# Designing a minibinder for a bacterial response regulator

An aspartate sits in a surface loop of the target, a bacterial response regulator transcription factor, with tyrosines close by and an arginine on a neighbouring loop. The binder is a helical protein of 94 residues. All structures and outcomes here come from computation, not measurement.

Target sequence: MNVLLVDDSEILRNHLMTILAEMENVTIVGESIDTESAIRDIKKKRPDLMILDIRIPGEGGIHVLKTAKEKYPDMRVIIYTDYPYPQYQTKCIELGADYFFDKSTETEKMIDKIRQLAWETGAR

Starting binder sequence: SEEREERIYERFMRIQDRIFKVIERLFLKQQNSPSDIIDALGREAEDDDDDDDDFRDVVRELISALASRNEVSYNEARAIVKRIVRRRIEAALQ

Modelled complex:
């Protein structure tokens, strides 16, 4: 399962890469730090899963989500954010986000979901 | 109204973004003691664009929370900021 990380925090991306490296069926195909690079990387790398923060430089993660689902509706999108407020969650769900997780309280739930999705992608 | 709530959320998200940038920079440089964070936040609050009373209030509360600590991790620092910001959003929505 090819994964794109979209977050402007180097500390966070390094943490996630360490966690995801233990998963057999997961390949991190890129790291994007802003809206423009995220949109380019989605097109160039065609990930199966994107882990996306709402608050990134440029137009923002909601714009990335909208573009990804309009152009690549089969791409799964996990929103992983420090901004788990009802306004953002409702909007992301309406735009087709597959899952929404709070960075502070739901990292283990997100990791379990990623492991499940990787297994389903690799299953016979 | 929905427009008013949207403005409140966006205002406090910008405050959280600004504080997180300071915290990220300090932790990457390993200059991340509570006093290092307090000093950097004080400088950020003195910026030419500091006509934002909400930003100064959040920074003041964060400094107070950090002053009682000998050390703080990256995740703890972020959690303290989020708790303060969430509480202020809830108060502003009432």
């Amino acid at each position: 399962m090819n994964v794109l990380l979209v977050d402007d925090s180097e500390i966070l991306r390094n943490h996630l890469m360490t966690i995801l490296a233990e998963m057999e069926n997961v390949t991190i195909v890129g790291e994007s730090i802003d809206t423009e690079s995220a949109i380019r990387d989605i097109k160039k790398k065609r990930p199966d899963l994107m882990i996306l923060d709402i608050r990134i430089p440029g137009e923002g993660g909601i714009h990335v989500l909208k573009t990804a689902k309009e152009k690549y509706p089969d791409m799964r999108v996990i929103i992983y954010t420090d901004y788990p407020y009802p306004q953002y969650q409702t909007k992301c769900i309406e735009l087709g986000a597959d899952y929404f997780f709070d960075k502070s309280t739901e990292t283990e739930k997100m990791i379990d979901k990623i492991r499940q999705l990787a297994w389903e992608t690799g299953a016979r | 109204s929905e427009e008013r709530e949207e403005r409140i959320y966006e205002r406090f998200m910008r405050i959280q973004d600004r504080i997180f940038k300071v915290i990220e920079r300090l932790f990457l440089k390993q200059q991340n003691s509570p006093s290092d964070i307090i000093d950097a936040l004080g400088r950020e609050a003195e910026d030419d664009d500091d006509d934002d009373d909400d930003f100064r209030d959040v920074v003041r509360e964060l400094i107070s929370a950090l002053a009682s600590r000998n050390e703080v991790s990256y995740n703890e620092a972020r959690a303290i900021v989020k708790r303060i910001v969430r509480r202020r959003i809830e108060a502003a929505l009432q």

The binder meets the target through helices 1 and 4. Each mutant is made from the best design so far, called the baseline, and compared with it. Substitutions always refer to the binder.

## M13→E + Q16→R + A77→L

Q: What do M13→E + Q16→R in helix 1 and A77→L in helix 4 do?

A: The mutant scores far below the baseline. M13 packs against the target's R55, Y83, Y85 and Y88. Glutamate keeps the tyrosine contacts and forms a salt bridge to R55, but the binder's E10 loses its own bridge there. R16 trades a hydrogen bond to the target's D82 backbone for one to Y85, and position 77 makes no lasting contact. Placing a charge among aromatic rings may be costly, though M13→E is not tested alone.

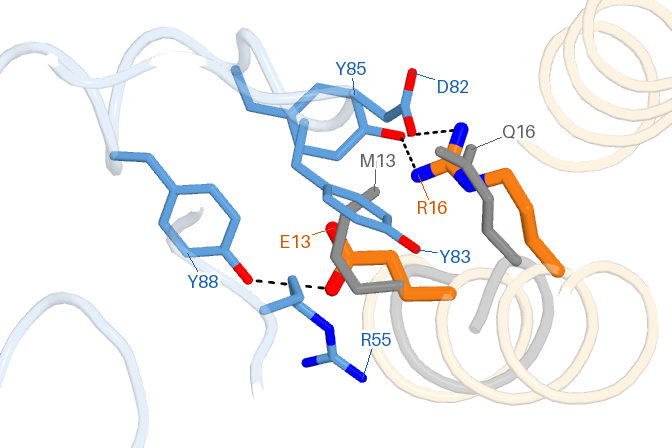
M13→E + Q16→R near the target's R55, D82, Y83, Y85 and Y88, with old side chains gray, new ones orange and target residues blue. These views use one predicted model apiece and draw its polar contacts as dashes; the text follows the consensus of the predictions, so the two can differ.

## Q16→R

Q: How does Q16→R fare by itself?

A: The predicted effect is neutral, so Q16 stays. Arginine keeps the bond to the target's D82 backbone but lies near the like-charged R55, and the binder's M13 loses some tyrosine packing. This substitution alone does not account for the previous drop.

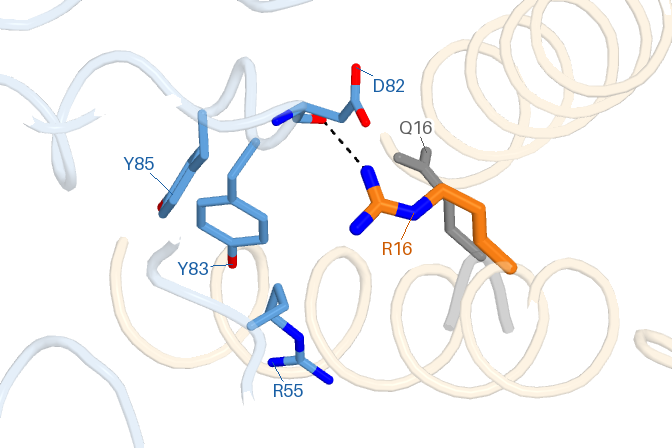
Q16→R beside the target's R55, D82, Y83 and Y85.

## N75→F + K82→R

Q: What follows from N75→F + K82→R in helix 4?

A: The mutant is predicted to bind better and becomes the baseline. N75 has no steady partner, whereas phenylalanine rests against the target's H15. R82 keeps the lysine's salt bridges to the target's D82 and D102, and in this model exchanges a bond to S104 for one to the D82 backbone, plus packing on P84. Either the added ring or arginine's broader hydrogen-bonding group could be responsible.

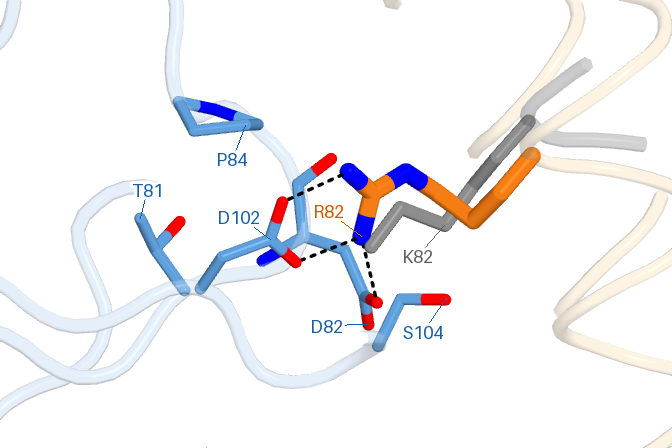
K82→R among the target's T81, D82, P84, D102 and S104.

## Y9→T + E10→D + R86→E

Q: What about Y9→T + E10→D in helix 1, with R86→E in helix 4?

A: The mutant scores level with the baseline and is set aside. Threonine still touches the target's Y85 and hydrogen-bonds to Q87, where tyrosine packs. The shorter D10 loses the salt bridge to the target's R55. E86 gains contact with the target's Y85 but sits near the acidic D102. These changes may be minor, or may cancel.

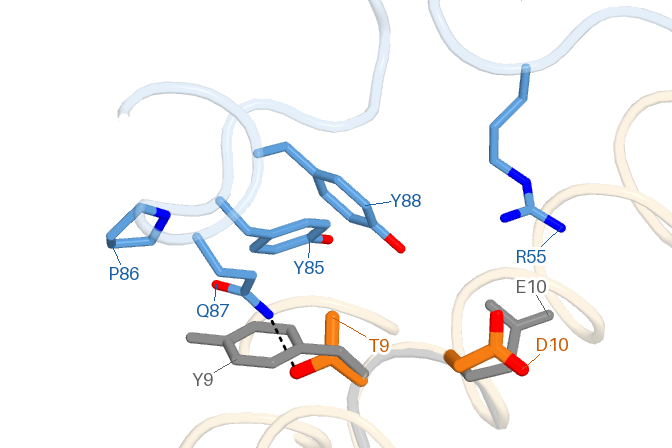
Y9→T + E10→D near the target's R55, Y85, Q87 and Y88.

## Q31→R

Q: Does Q31→R, in a binder loop, matter?

A: It is expected neither to help nor to hurt, and is not kept. Neither side chain holds a contact with the target, and small rearrangements elsewhere bring no net gain.

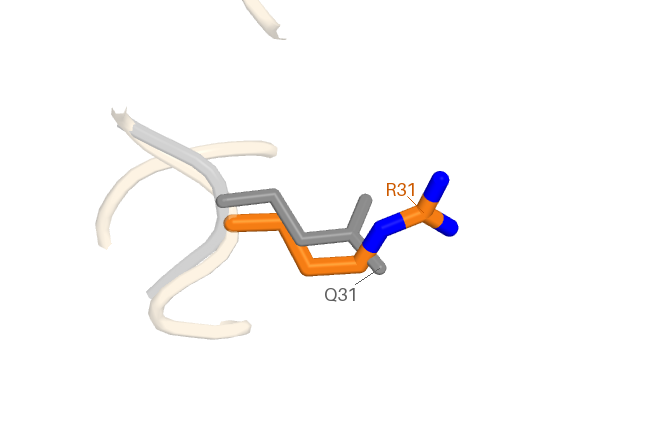
Q31→R, with no target residue close enough to draw.

## D49→E

Q: What does the loop substitution D49→E do?

A: The score is essentially unchanged, so D49 remains. The charge is the same, and neither residue engages the target.

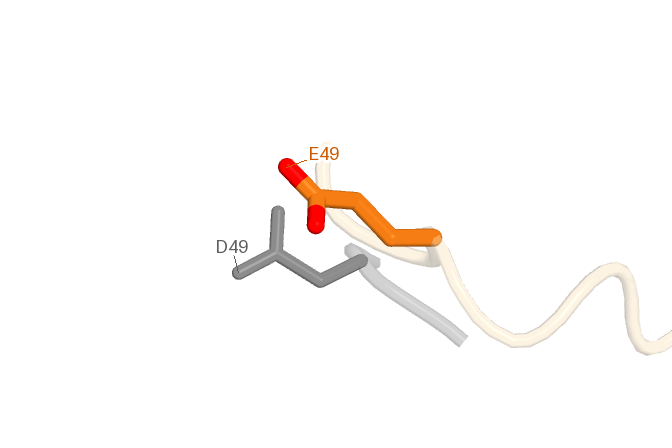
D49→E, with no target residue near enough to show.

## F20→L + L28→A + R86→E

Q: How do F20→L + L28→A in helix 1 combine with R86→E?

A: The predicted effect is negative. Leucine still packs on the target's D82, as F20 does, but alanine only grazes I11, where L28 covers the target's E10 and I11. E86 again lies near the target's D102, and the binder's R82 loses its bridge to D82. Since R86→E appears in an earlier neutral mutant, reduced nonpolar packing is a plausible cause.

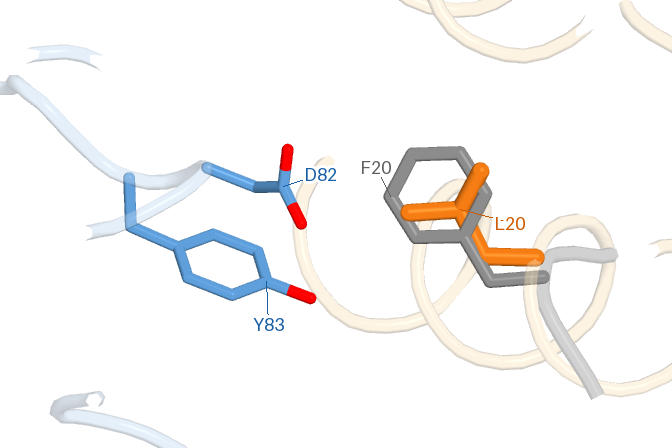
F20→L against the target's D82 and Y83.

## D17→G + E24→Q + Y74→M

Q: What happens with D17→G + E24→Q in helix 1 and Y74→M in helix 4?

A: The mutant is predicted to bind far worse, and its placement on the target is unreliable. In the baseline, D17 pairs with the target's R55 and hydrogen-bonds to Y83. E24 bonds to the target's S9 and the backbone of E10 and I11, while Y74 contacts S9 and I11. Glycine removes the first set of side-chain contacts and may loosen the helix, and glutamine removes a charge from the second. The blame cannot be divided.

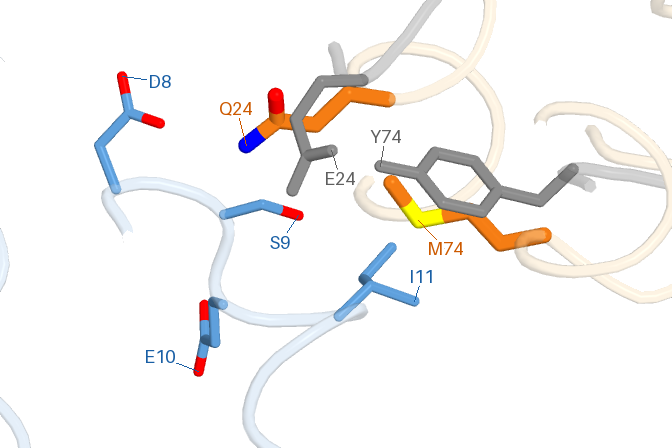
E24→Q + Y74→M beside the target's D8, S9, E10 and I11.

## E6→Q + F27→L + R82→K

Q: What comes of E6→Q + F27→L in helix 1, together with R82→K?

A: The predicted effect is strongly negative. Position 6 stays marginal, and L27 packs on the target's I11 more than phenylalanine does. Lysine keeps both salt bridges and bonds to the target's S104, but loses the D82 backbone bond and P84 contact. The binder's Q16 also lets go of the target's D82 and Y83. This fits a preference for arginine at 82 without isolating it.

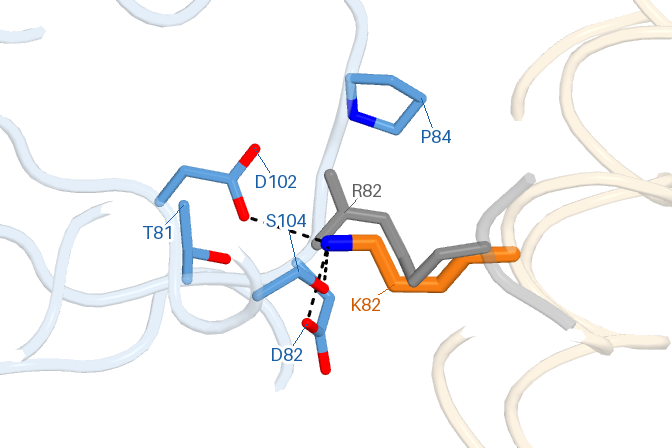
R82→K among the target's T81, D82, P84, D102 and S104.

## E24→M + L28→F

Q: How does helix 1 respond to E24→M + L28→F?

A: This pair is expected to hurt badly. Methionine touches the target's S9 but loses all of E24's hydrogen bonds, and F28 merely brushes the target's E10 and I11. Backbone NH groups at the start of a helix, where these target residues lie, suit a carboxylate, so losing that match is a likely cause.

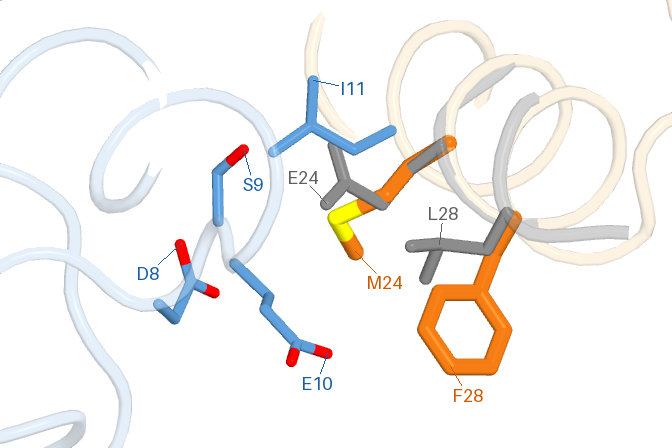
E24→M + L28→F near the target's D8, S9, E10 and I11.

## Y74→F

Q: What is the effect of Y74→F in helix 4?

A: The mutant scores about the same as the baseline and is not adopted. The hydrogen bond to the target's S9 goes, while the ring packs on L12 as well as I11. The hydroxyl appears dispensable.

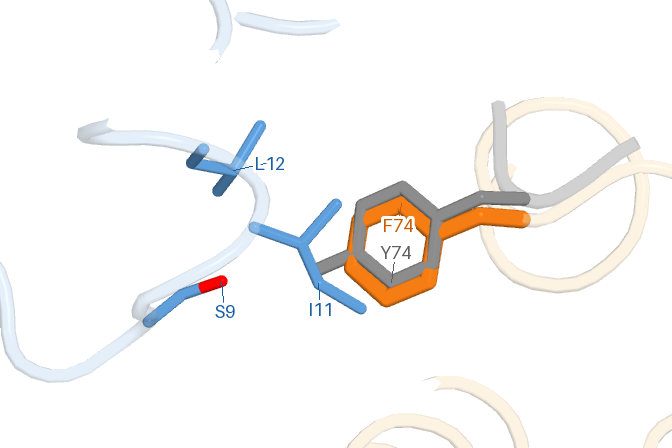
Y74→F beside the target's S9, I11 and L12.

## A79→E

Q: What does A79→E in helix 4 change?

A: The predicted effect is negligible, and the baseline stands. Glutamate hydrogen-bonds to the target's S104, which alanine hardly reaches, while the binder's L28 loses contact with the target's E10. A new hydrogen bond need not improve a design.

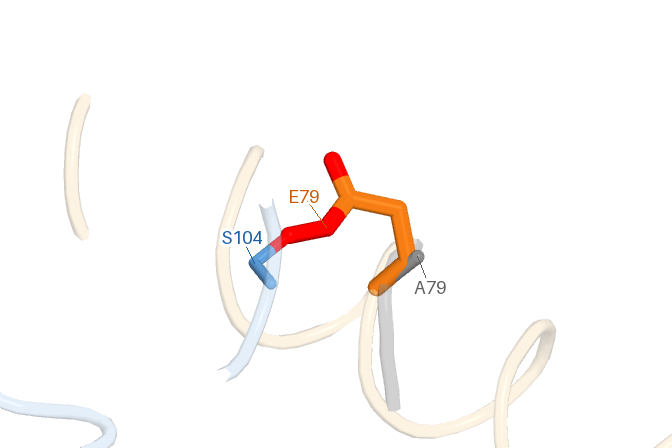
A79→E next to the target's S104.

## E10→K + R78→L

Q: Where does E10→K + R78→L leave the design?

A: It scores on a par with the baseline, which is retained. The binder's E10 and R78 form salt bridges to the target's R55 and D82 respectively, and neither replacement holds a contact. The binder shifts, and its R86 finds the target's S104. New contacts may make up for those lost.

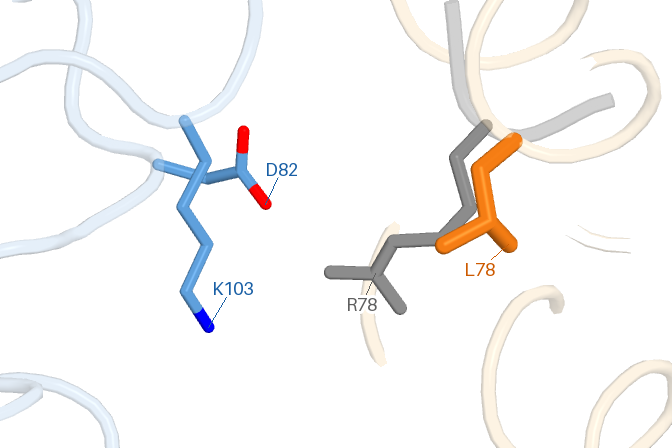
R78→L near the target's D82 and K103.

## F27→Y

Q: Does F27→Y in helix 1 make a difference?

A: No real change is predicted, so F27 stays. Both rings only skim the target's I11, and the hydroxyl finds no partner on the target.

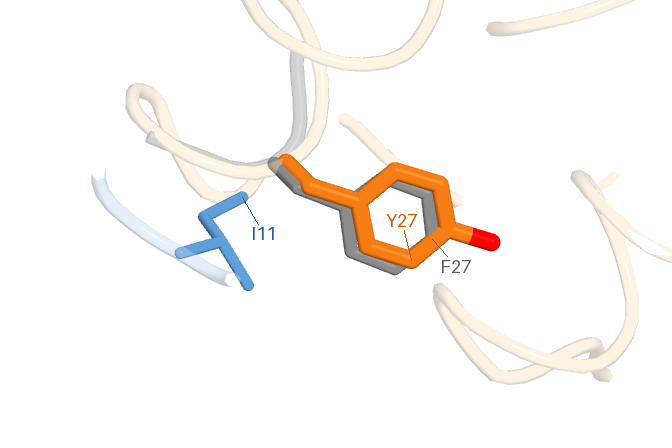
F27→Y beside the target's I11.

## E10→I

Q: What happens with E10→I alone?

A: The predicted effect is neutral, and isoleucine is not kept. The salt bridge to the target's R55 disappears with no new contact. As with aspartate and lysine here, the bridge seems optional, perhaps because the binder's D17 also pairs with R55.

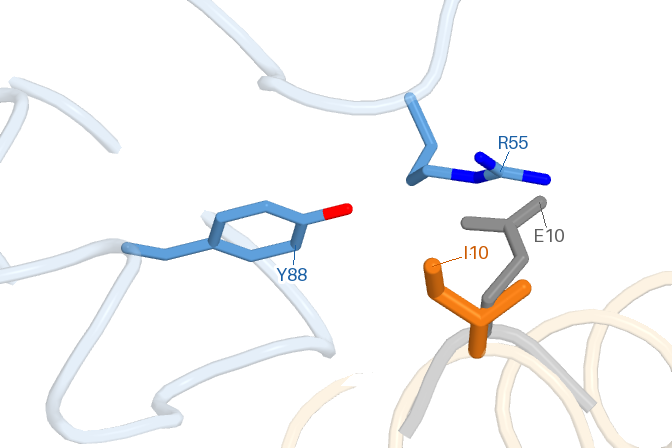
E10→I near the target's R55 and Y88.

## R86→P

Q: How does R86→P in helix 4 fare?

A: It scores above the baseline and is carried forward. Arginine has no stable target contact, proline just touches the target's Y85, and the binder's R82 loses its packing on P84. These contacts do not explain the gain. Proline may alter the helix's local shape, but that is conjecture.

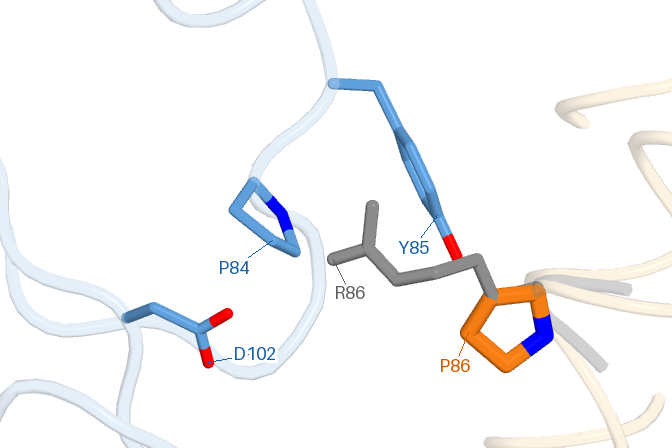
R86→P near the target's P84, Y85 and D102.

## R14→I + Q16→K + E24→N

Q: What do R14→I + Q16→K + E24→N do to helix 1?

A: They are expected to hurt greatly, and no dependable binding position emerges. In the baseline, R14 has little contact with the target's R55, and Q16 holds the D82 backbone and Y83. Position 16 tolerates arginine, so suspicion falls on the shorter, uncharged N24. Every mutant lacking E24 scores far lower, though each carries other substitutions.

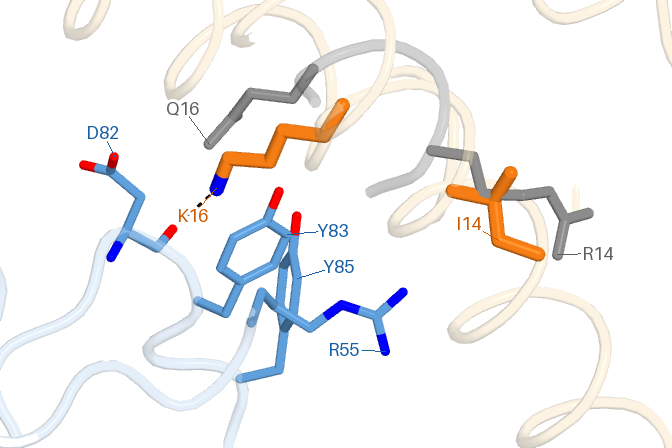
R14→I + Q16→K near the target's R55, D82, Y83 and Y85.

## Y74→F + A79→E + V81→A

Q: What is the result of Y74→F + A79→E + V81→A in helix 4?

A: The predicted effect is positive, and this becomes the baseline. F74 again trades the bond to the target's S9 for packing on L12, and E79 takes over the S104 bond that R82 makes in the outgoing baseline. Position 81 stays off the interface. The binder's E6 now bonds to the target's Y88, and the backbone at M13 and D17 bonds to Y83. Y74→F and A79→E are each neutral on an earlier baseline, so the gain may reflect their combination, V81→A or the presence of P86.

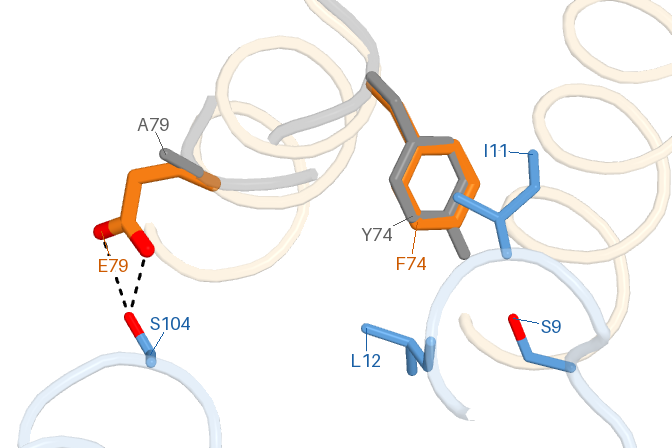
Y74→F + A79→E with the target's S9, I11, L12 and S104.

## R78→E

Q: What does the charge reversal R78→E do?

A: The mutant is predicted to bind far worse and is discarded. The salt bridge to the target's D82 is lost, glutamate gains no contact with nearby K103, and the binder shifts, pulling its M13 off the target's Y85. Leucine is tolerated here in an earlier mutant, so repulsion from D82 is a likelier cause than the missing bridge alone.

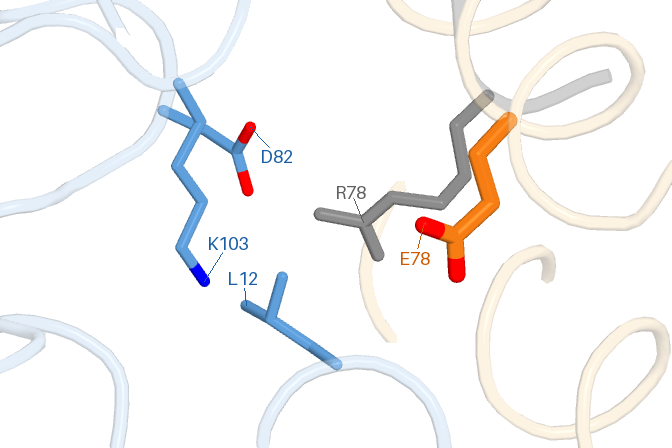
R78→E near the target's L12, D82 and K103.

## The final design

The best design carries Y74→F + N75→F + A79→E + V81→A + K82→R + R86→P. It is predicted to bind far better than the starting design, with a confidently modelled interface.

Final binder sequence: SEEREERIYERFMRIQDRIFKVIERLFLKQQNSPSDIIDALGREAEDDDDDDDDFRDVVRELISALASRNEVSFFEAREIARRIVPRRIEAALQ

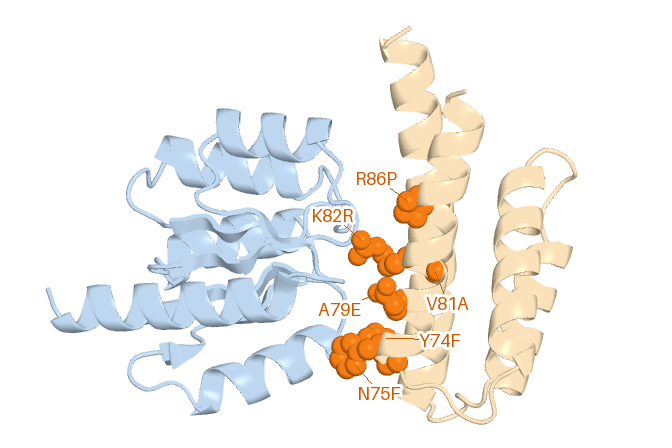
The final complex, with the target pale blue, the binder pale orange and side chains that differ from the start as orange spheres.

## What this target wants

On helix 1, the predictions favor a nonpolar M13 among the target's tyrosines, an acidic D17 facing R55 and Y83, and glutamate at 24 to meet S9 and the adjoining backbone. F20 and L28 supply packing. Most of this evidence comes from combined substitutions.

On helix 4, they favor aromatic rings at 74 and 75 over the target's I11, L12 and H15, and arginine at 82 against the target's D82 and D102, supported by R78. Proline at 86 is expected to help for unclear reasons, and E79 with A81 is favored only as part of a combination. Binder positions 10, 31 and 49 appear permissive.

The predictions argue most clearly against an acid at 78. They also discourage replacing E24, charging position 13, putting glycine at 17, or shrinking F20 and L28 together.